# Editing a minibinder against an RNA-binding protein from Leptolyngbyaceae

The target is an RNA-binding protein from Leptolyngbyaceae, possibly one domain of it, and the binder is a 63-residue minibinder.

Target sequence: MGNHPSVDRGKQWLEQVLALSGLDVAVVAEIRESLCEHSCWLEIDPTNLNEAQQSALIGENGHVIDALQYLANVTLNLDVPEADKGAYTVDLSGYREARHQVLETLAEAAIAKLNAGNQEAEIPGLSAAERRQLHHWIEQNEELSTFSRGQEPERHLVVCRKAAVAPTE

Starting binder sequence: MSAQEYFEWLFKGPDKPLDLDSFAEALAKLIEVVEDEDPNEENKELAILFARLLDERIKKLKQ

Backbone model:
């Protein structure tokens, strides 16, 4: 398996960005394959970070770590031919997996509200990336639909049932 | 203060480490501005500006 220049660039870029705040941390970078996609995972090693520093780098509802990820994708793909562009994921202390479990719980609660007879259920407090993730997860159920409503920072995911095939009144 | 003016102000300081909380606040502000991920040229330009300011600061730290 050949060397991926994007792995080295991503690692070095994130280490240098964190150094701007005096953080001397290592980043472990690797390509992870999922179904039909490859993503370069940039894992921030928490060894030299205290809890306050880790909390600051994640931010409320992941807003800071999502911004780091957004900037990675913008910066590391700037002036790169389309065929050579990569996808980058930034993670710290297992945040992505832990957040996924929280998102799963929120989705289940929203679905329970629909099952109790509500026409809509709202899930606030999600980043744009998390709304996309939940959108894809929830719409695997052919009876459900989602859309976003509102403006940031109060933009939220709405879960509802798809209209039945039968005609509306 | 516009998001552009805020980012430029943050990075204009001396060649010292940025305060982590201030840096995190700027990052949170950036994602709030660009969050919809619509193909919005203004948001894309703002993100590129932020990235260029970062690069300039990184180069100063290496000196």
């Amino acid at each position: 398996m050949g060397n991926h220049p994007s792995v080295d660039r991503g690692k070095q870029w994130l280490e240098q960005v964190l150094a701007l705040s005096g953080l001397d941390v290592a980043v472990v970078a690797e390509i992870r394959e999922s179904l039909c996609e490859h993503s370069c995972w940039l894992e921030i090693d928490p060894t030299n970070l205290n809890e306050a520093q880790q909390s600051a780098l994640i931010g409320e509802n992941g807003h800071v770590i999502d911004a780091l990820q957004y900037l990675a994708n913008v910066t590391l793909n700037l002036d790169v031919p389309e065929a050579d562009k990569g996808a980058y994921t930034v993670d710290l202390s297992g945040y992505r997996e832990a957040r996924h479990q929280v998102l799963e719980t929120l989705a289940e609660a929203a679905i329970a509200k629909l099952n109790a007879g509500n026409q809509e259920a709202e899930i606030p407090g999600l980043s744009a990336a998390e709304r996309r993730q939940l959108h894809h997860w929830i719409e695997q159920n052919e009876e459900l639909s989602t859309f976003s409503r509102g403006q940031e920072p109060e933009r939220h995911l709405v879960v509802c049932r798809k209209a039945a095939v039968a005609p509306t009144e | 203060m516009s998001a552009q003016e805020y980012f430029e102000w943050l990075f204009k300081g001396p060649d010292k480490p940025l305060d982590l909380d201030s840096f995190a606040e700027a990052l949170a502000k950036l994602i709030e501005v660009v969050e919809d991920e619509d193909p919005n040229e203004e948001n894309k330009e703002l993100a590129i500006l932020f990235a260029r300011l970062l690069d300039e600061r990184i180069k100063k730290l290496k000196q």

Structures and binding effects alike are computed here; however plausible, none has been measured.

## Trial 1: Ala24→Val / Leu27→Trp

Both edits fall on the binder's second helix. Ala24 packs against the target's Val64, and Leu27 covers Val64, Ala67 and Leu68. The double edit underperforms the starting design in silico by a large margin, so the start remains the running best. The model does not place either new side chain with confidence, so no contacts can be read. Both replacements are bulkier, and crowding is a possible cause, but the two effects cannot be separated.

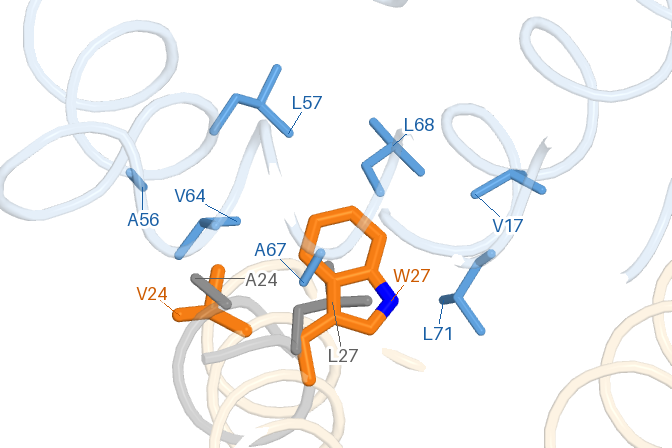
Ala24→Val and Leu27→Trp near the target's Val64, Ala67 and Leu68, with the old side chains gray, the new ones orange and the target's residues blue. The close-ups each come from a single predicted structure, whose polar contacts are dashed; the text counts only contacts that most of the models share.

## Trial 2: Leu18→Asp

Leu18 sits in the loop before helix 2. Its side chain rests on the target's Leu20, while its backbone hydrogen-bonds with the backbone of Leu20 and also to Ser21. With Asp here, predicted affinity is far lower, and the edit is dropped. Asp18 only grazes Leu20 and Ser21, and neighboring Pro17 loses its packing on Ser21 and Gly22. A likely reason is that a negative charge is a poor partner for the greasy side chain of Leu20.

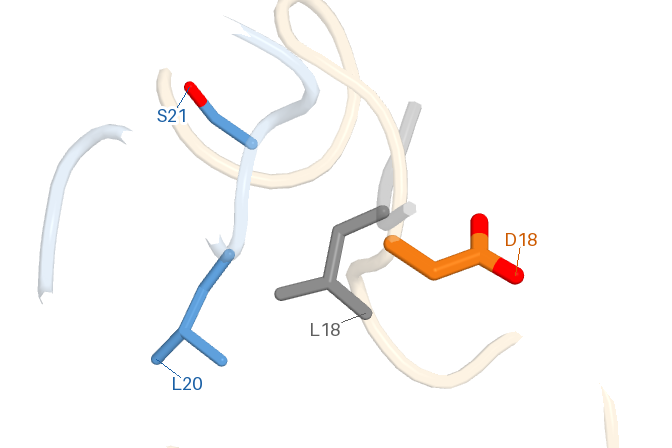
Leu18→Asp beside the target's Leu20 and Ser21.

## Trial 3: Leu20→Gly / Ala24→Leu

The binder's own Leu20, on helix 2, packs against the target's Ser21, Leu23, Gln53 and Ala56. Ala24, one turn along, touches Val64. Together the edits fare much worse than the running best, which stays unchanged. Neither new residue has a reliable modelled position. Glycine has no side chain with which to replace leucine's contacts, which may explain part of the loss, but the added bulk at position 24 could matter too.

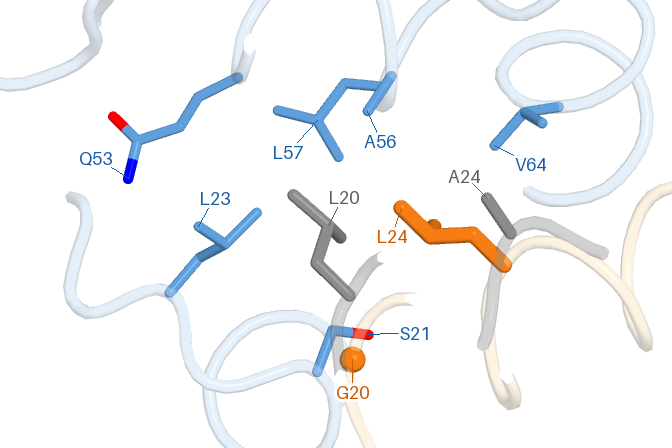
Leu20→Gly and Ala24→Leu near the target's Ser21, Leu23, Gln53, Ala56 and Val64.

## Trial 4: Leu18→Met

This edit returns to loop residue Leu18, with its packing on the target's Leu20 and its backbone hydrogen bonds to Leu20 and Ser21. Methionine performs about as well as leucine in silico, and the running best is kept. Met18 retains both backbone hydrogen bonds, although its side chain no longer packs steadily on Leu20. Probably the swap costs little because methionine is also uncharged and hydrophobic.

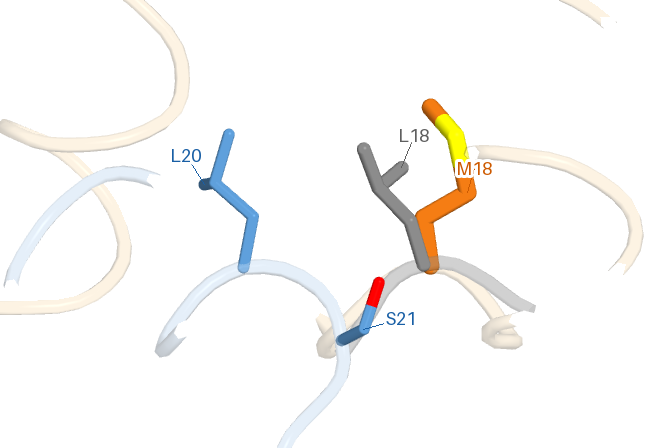
Leu18→Met beside the target's Leu20 and Ser21.

## Trial 5: Glu35→Met / Arg57→Met / Ile58→Ser

Glu35, in the loop after helix 2, packs against the target's Ser127. On helix 3, Arg57 lies against Leu20, and Ile58 reaches Gln16, Val17 and Leu20. The triple edit is predicted to bind far more weakly than the running best and is set aside. None of the three new side chains is placed confidently. Small, polar Ser58 seems ill-suited to Val17 and Leu20, but nothing here isolates its share.

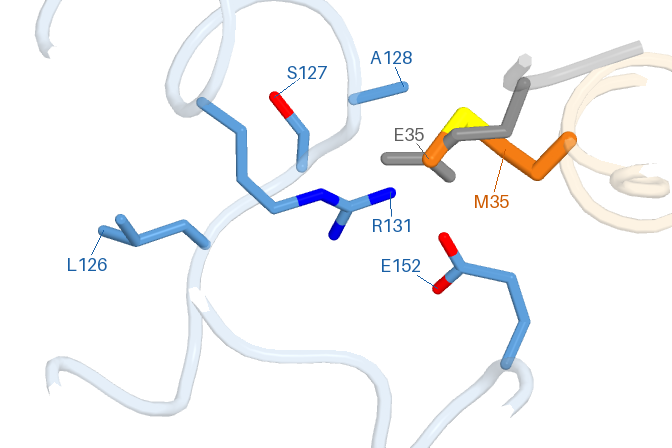
Glu35→Met near the target's Ser127, Ala128, Arg131 and Glu152.

## Trial 6: Leu18→Arg

Leu18 is edited once more, from the same packing on the target's Leu20 and the same backbone hydrogen bonds to Leu20 and Ser21. Arginine drops predicted affinity steeply, and the running best stands. Arg18 merely brushes Leu20 and Ser21, and Pro17 again loses its contacts with Ser21 and Gly22. Since Asp fails here and Met does not, charge of either sign looks like the problem.

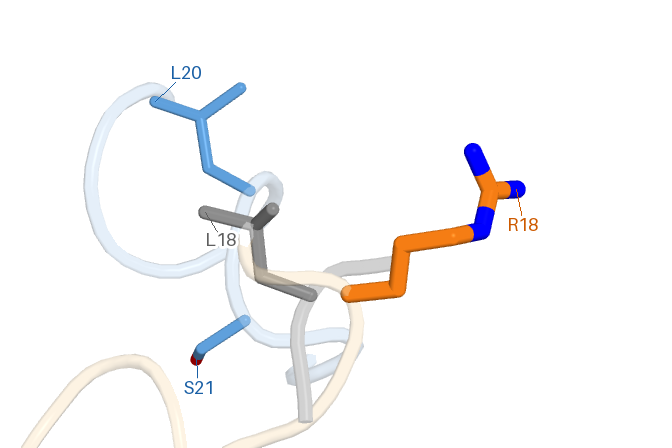
Leu18→Arg beside the target's Leu20 and Ser21.

## Trial 7: Pro17→Gln / Leu61→Phe

Pro17, in the loop, packs on the target's Ser21 and Gly22; Leu61, near the end of helix 3, packs on Leu20. The pair outperforms the running best in silico and becomes the new one. Gln17 keeps only Gly22, whereas Phe61 covers both Ala19 and Leu20. Some contacts disappear: Leu18's backbone hydrogen bond to Ser21, and the packing of Leu54 and Ile58 on Leu20. Phenylalanine's larger hydrophobic surface may more than compensate, but the edits came together, so the credit is shared.

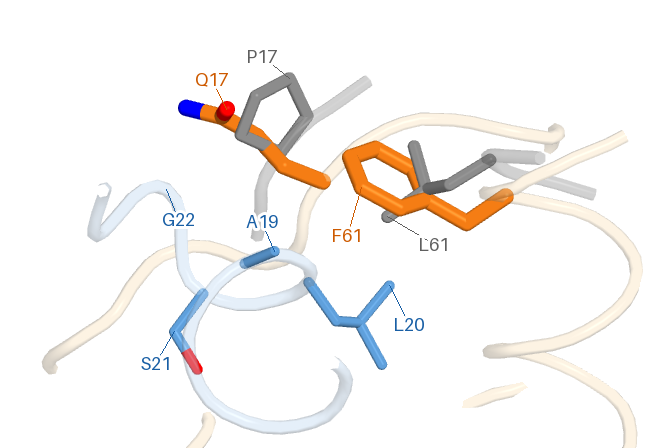
Pro17→Gln and Leu61→Phe near the target's Ala19, Leu20, Ser21 and Gly22.

## Trial 8: Ile31→Phe

Ile31 on helix 2 packs against the target's His63, Asp66, Ala67 and Tyr70. Replacing it with phenylalanine leaves predicted affinity about the same, so the edit is not carried forward. Phe31 holds on to His63 and Asp66 and picks up Ser127, but gives up Ala67 and Tyr70. One hydrophobic side chain replaces another, and the gains and losses plausibly cancel.

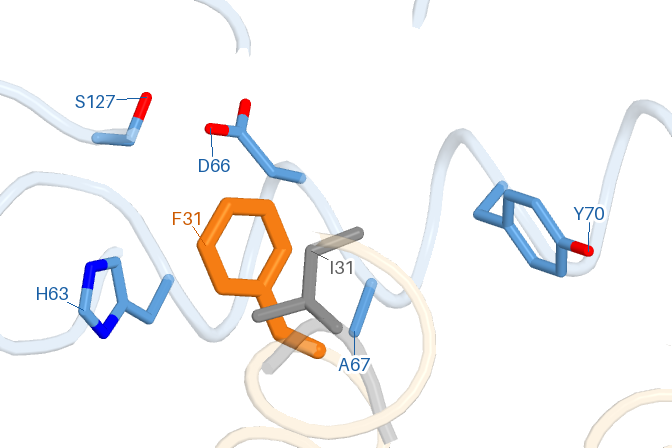
Ile31→Phe near the target's His63, Asp66, Ala67, Tyr70 and Ser127.

## Trial 9: Leu30→Phe

Leu30, also on helix 2, packs on a single target residue, Leu71. Phenylalanine raises predicted affinity, and the design carrying it is the new running best. Phe30 spans Ala67, Tyr70 and Leu71, and nearby the backbone of Asp36 gains a hydrogen bond to Arg132. The larger aromatic side chain likely covers more of this hydrophobic patch. As a lone edit, it earns the credit itself.

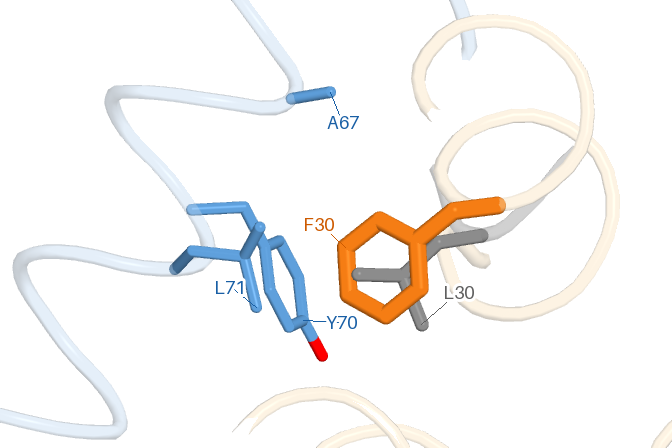
Leu30→Phe near the target's Ala67, Tyr70 and Leu71.

## Trial 10: Leu20→Thr / Ala28→Ser

In the running best, the binder's Leu20 packs against the target's Leu23, Gln53 and Ala56. Ala28, further along helix 2, only skirts His63 and Val64. This pair underperforms by a wide margin and is discarded. Thr20 loses all that packing, though its side chain hydrogen-bonds to the backbone of Ser21; Ser28 sits much as Ala28 did. One hydrogen bond probably does not repay the lost hydrophobic contact.

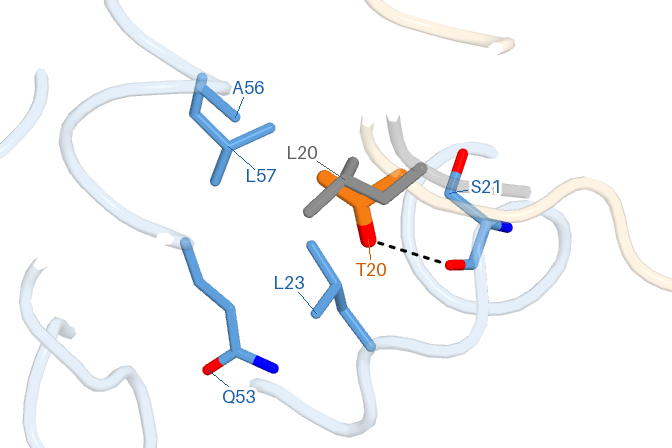
Leu20→Thr near the target's Ser21, Leu23, Gln53 and Ala56.

## Trial 11: Ala26→Phe / Glu32→Ile

Neither Ala26 nor Glu32, both on helix 2, has a steady target contact. With both edited, predicted affinity is lower, and the running best holds. Ile32 now packs on the target's His63 and Glu152, while Phe26 still finds no steady partner. Elsewhere, Arg52 forms a salt bridge with Asp79, but Asp36 loses its backbone hydrogen bond to Arg132. These mixed contacts do not settle why the design gets worse.

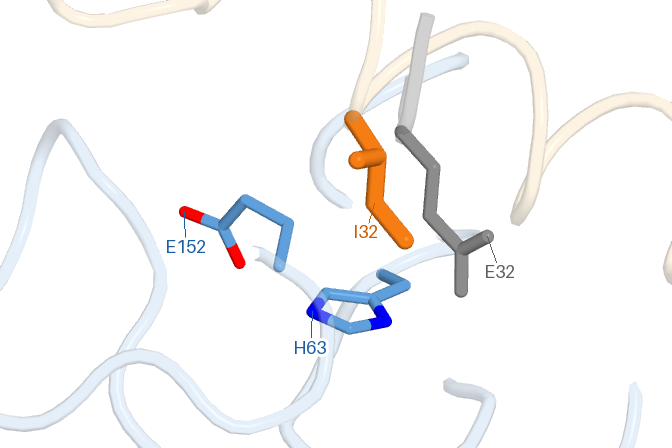
Glu32→Ile near the target's His63 and Glu152.

## Trial 12: Ala24→Leu

In the running best, Ala24 packs on the target's Ala56 and Val64. As a single edit, leucine at this position makes the design far worse in silico, and it is rejected. Leu24 touches the same two residues, but its neighbors suffer: the binder's Leu20 loses Ala56, and Leu27 loses Val64 and Ala67. The extra bulk probably crowds out better-placed side chains.

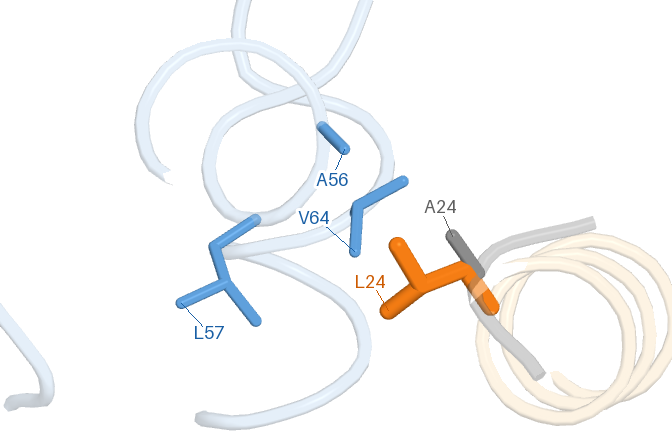
Ala24→Leu near the target's Ala56 and Val64.

## Trial 13: Phe30→Tyr

Phe30, carried forward from Trial 9, packs on the target's Ala67, Tyr70 and Leu71. Tyrosine gives lower predicted affinity, so phenylalanine stays. Tyr30 keeps Tyr70 and Leu71 but loses Ala67, and the backbone hydrogen bond from Asp36 to Arg132 disappears. The ring is still there, so the added polar hydroxyl is the likely misfit in this largely hydrophobic spot.

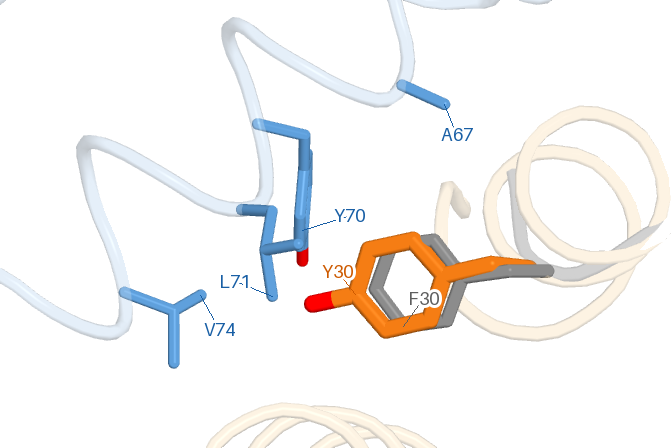
Phe30→Tyr near the target's Ala67, Tyr70 and Leu71.

## Trial 14: Leu20→Val / Phe23→Trp / Ala24→Gln

All three edits are on helix 2. Leu20 packs on the target's Leu23, Gln53 and Ala56; Phe23 on Val17 and Ser21; Ala24 on Ala56 and Val64. The combination falls far short of the running best, which is retained. Val20 keeps only Leu23, Trp23 holds both of Phe23's contacts, and Gln24 scarcely meets Ala56. Shorter valine and polar glutamine both seem to cover less hydrophobic surface, though their effects remain entangled.

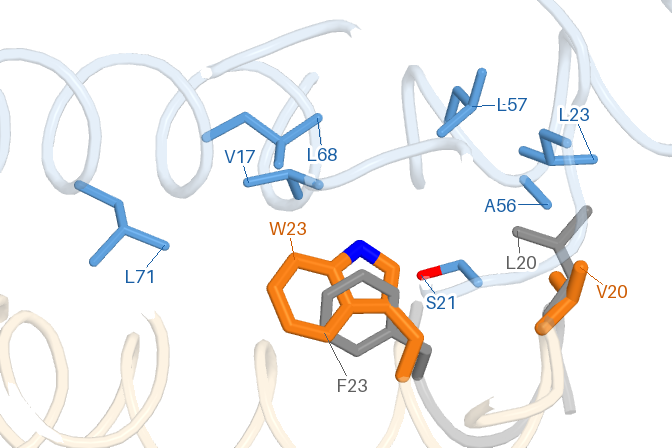
Leu20→Val and Phe23→Trp near the target's Val17, Ser21, Leu23 and Ala56.

## Trial 15: Ala24→Leu / Arg57→Lys / Ile58→Leu

Ala24 again packs on the target's Ala56 and Val64. On helix 3, Arg57 packs on Leu20, and Ile58 on Gln16 and Val17. The triple edit is predicted to bind less well than the running best and goes no further. Leu24 and Lys57 preserve the old contacts, and Leu58 adds Leu20, yet the binder's Leu20 loses Gln53 and Ala56. Crowding from Leu24 is again a plausible reason, given its poor showing alone.

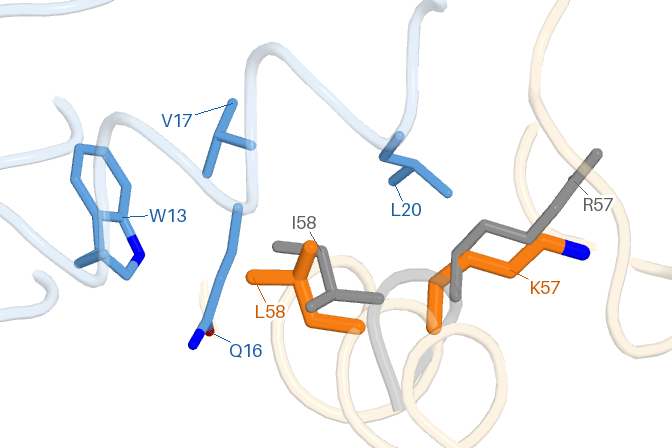
Arg57→Lys and Ile58→Leu near the target's Gln16, Val17 and Leu20.

## Trial 16: Leu10→Phe / Glu32→Ile / Asp36→Ala

Leu10 on helix 1 and Glu32 on helix 2 have no steady target contact, while Asp36, in the following loop, makes a backbone hydrogen bond to Arg132. This trio outperforms the running best and replaces it. Ile32 packs on the target's His63 and Glu152, Phe10 remains without a steady contact, and Ala36 barely reaches Arg132. Ile32's new hydrophobic contact may help, but no trial isolates any of the three edits.

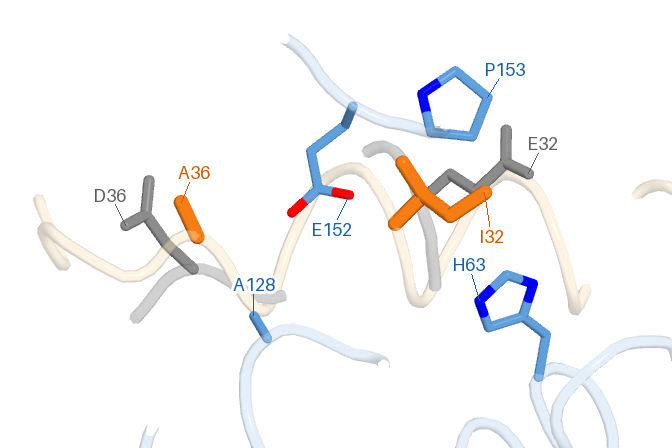
Glu32→Ile and Asp36→Ala near the target's His63, Ala128, Glu152 and Pro153.

## Trial 17: Leu54→Asn / Lys62→Tyr

Both residues lie on helix 3. Leu54 makes light contact with the target's Trp13, Val17, Leu20 and Leu71, and Lys62 packs on Gln16. The pair lowers predicted affinity and is not kept. Asn54 no longer reaches Leu20, while Tyr62 still packs on Gln16. Polar asparagine is probably less at home among these hydrophobic residues, although the two edits were not tested apart.

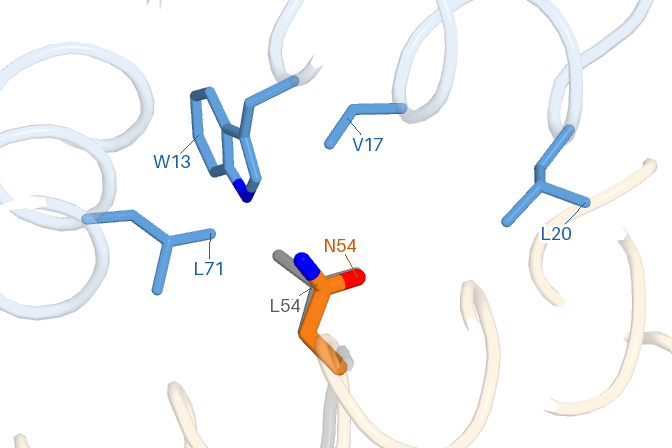
Leu54→Asn near the target's Trp13, Val17, Leu20 and Leu71.

## Trial 18: Phe50→Leu / Leu54→Tyr

Phe50 on helix 3 packs on the target's Leu71, close to where Leu54 makes its light contacts. Together these edits do far worse than the running best. Leu50 just skims Leu71, while Tyr54 packs on both Leu20 and Leu71. Further away, Leu18 loses its packing on Leu20, and Glu37 its salt bridge with Arg131. Swapping the larger and smaller side chains may disturb the fit, but the contacts cannot apportion the blame.

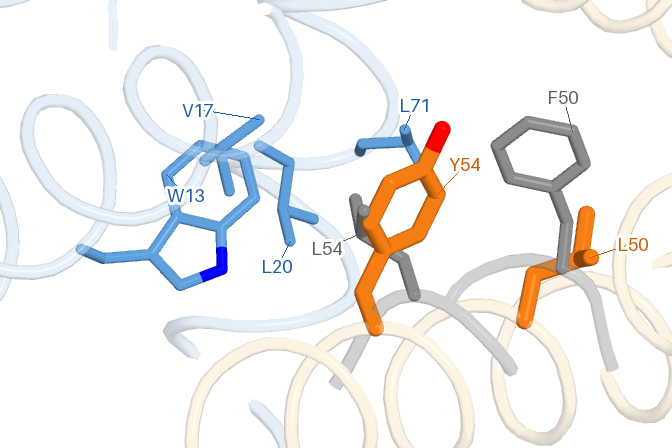
Phe50→Leu and Leu54→Tyr near the target's Val17, Leu20 and Leu71.

## The overall best design

The overall best is the design from Trial 16. It carries Leu10→Phe, Pro17→Gln, Leu30→Phe, Glu32→Ile, Asp36→Ala and Leu61→Phe, and its predicted affinity is far higher than that of the start.

Final binder sequence: MSAQEYFEWFFKGPDKQLDLDSFAEALAKFIIVVEAEDPNEENKELAILFARLLDERIKKFKQ

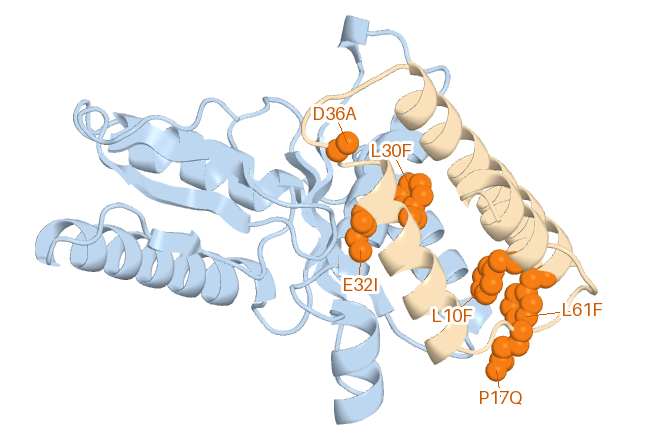
The whole final complex, with the target pale blue, the binder pale orange and the side chains that differ from the start shown as orange spheres.

## What this target wants from a binder

The predictions favor a mostly hydrophobic face built from the binder's helices 2 and 3, with the loop before helix 2 fitted against the target's Leu20 and Ser21.

In that loop, position 18 wants an uncharged, hydrophobic side chain: leucine and methionine are about equal, while aspartate and arginine are both far worse. At position 20, leucine is the safest choice. Glycine, threonine and valine all appear in much weaker designs, though always alongside other edits.

Position 24 favors small alanine. Leucine is strongly unfavorable on its own, and the combinations with valine or glutamine also do badly. Position 30 has the clearest preference for an aromatic: phenylalanine beats both leucine and tyrosine against the target's Ala67, Tyr70 and Leu71. Position 31 accepts isoleucine or phenylalanine.

Other lessons are less certain. Phe61 arrived with Gln17, so their benefit is joint. Ile32 appears in one better and one worse combination, so its value depends on context or on its companions. On helix 3, keeping Phe50, Leu54 and Ile58 is the cautious choice, since every combination that alters them loses. Glu37 forms a modelled salt bridge with the target's Arg131 and Arg155, which makes it sensible to keep, though it was never edited.

Above all, the predictions warn against charge at position 18 and added bulk at position 24.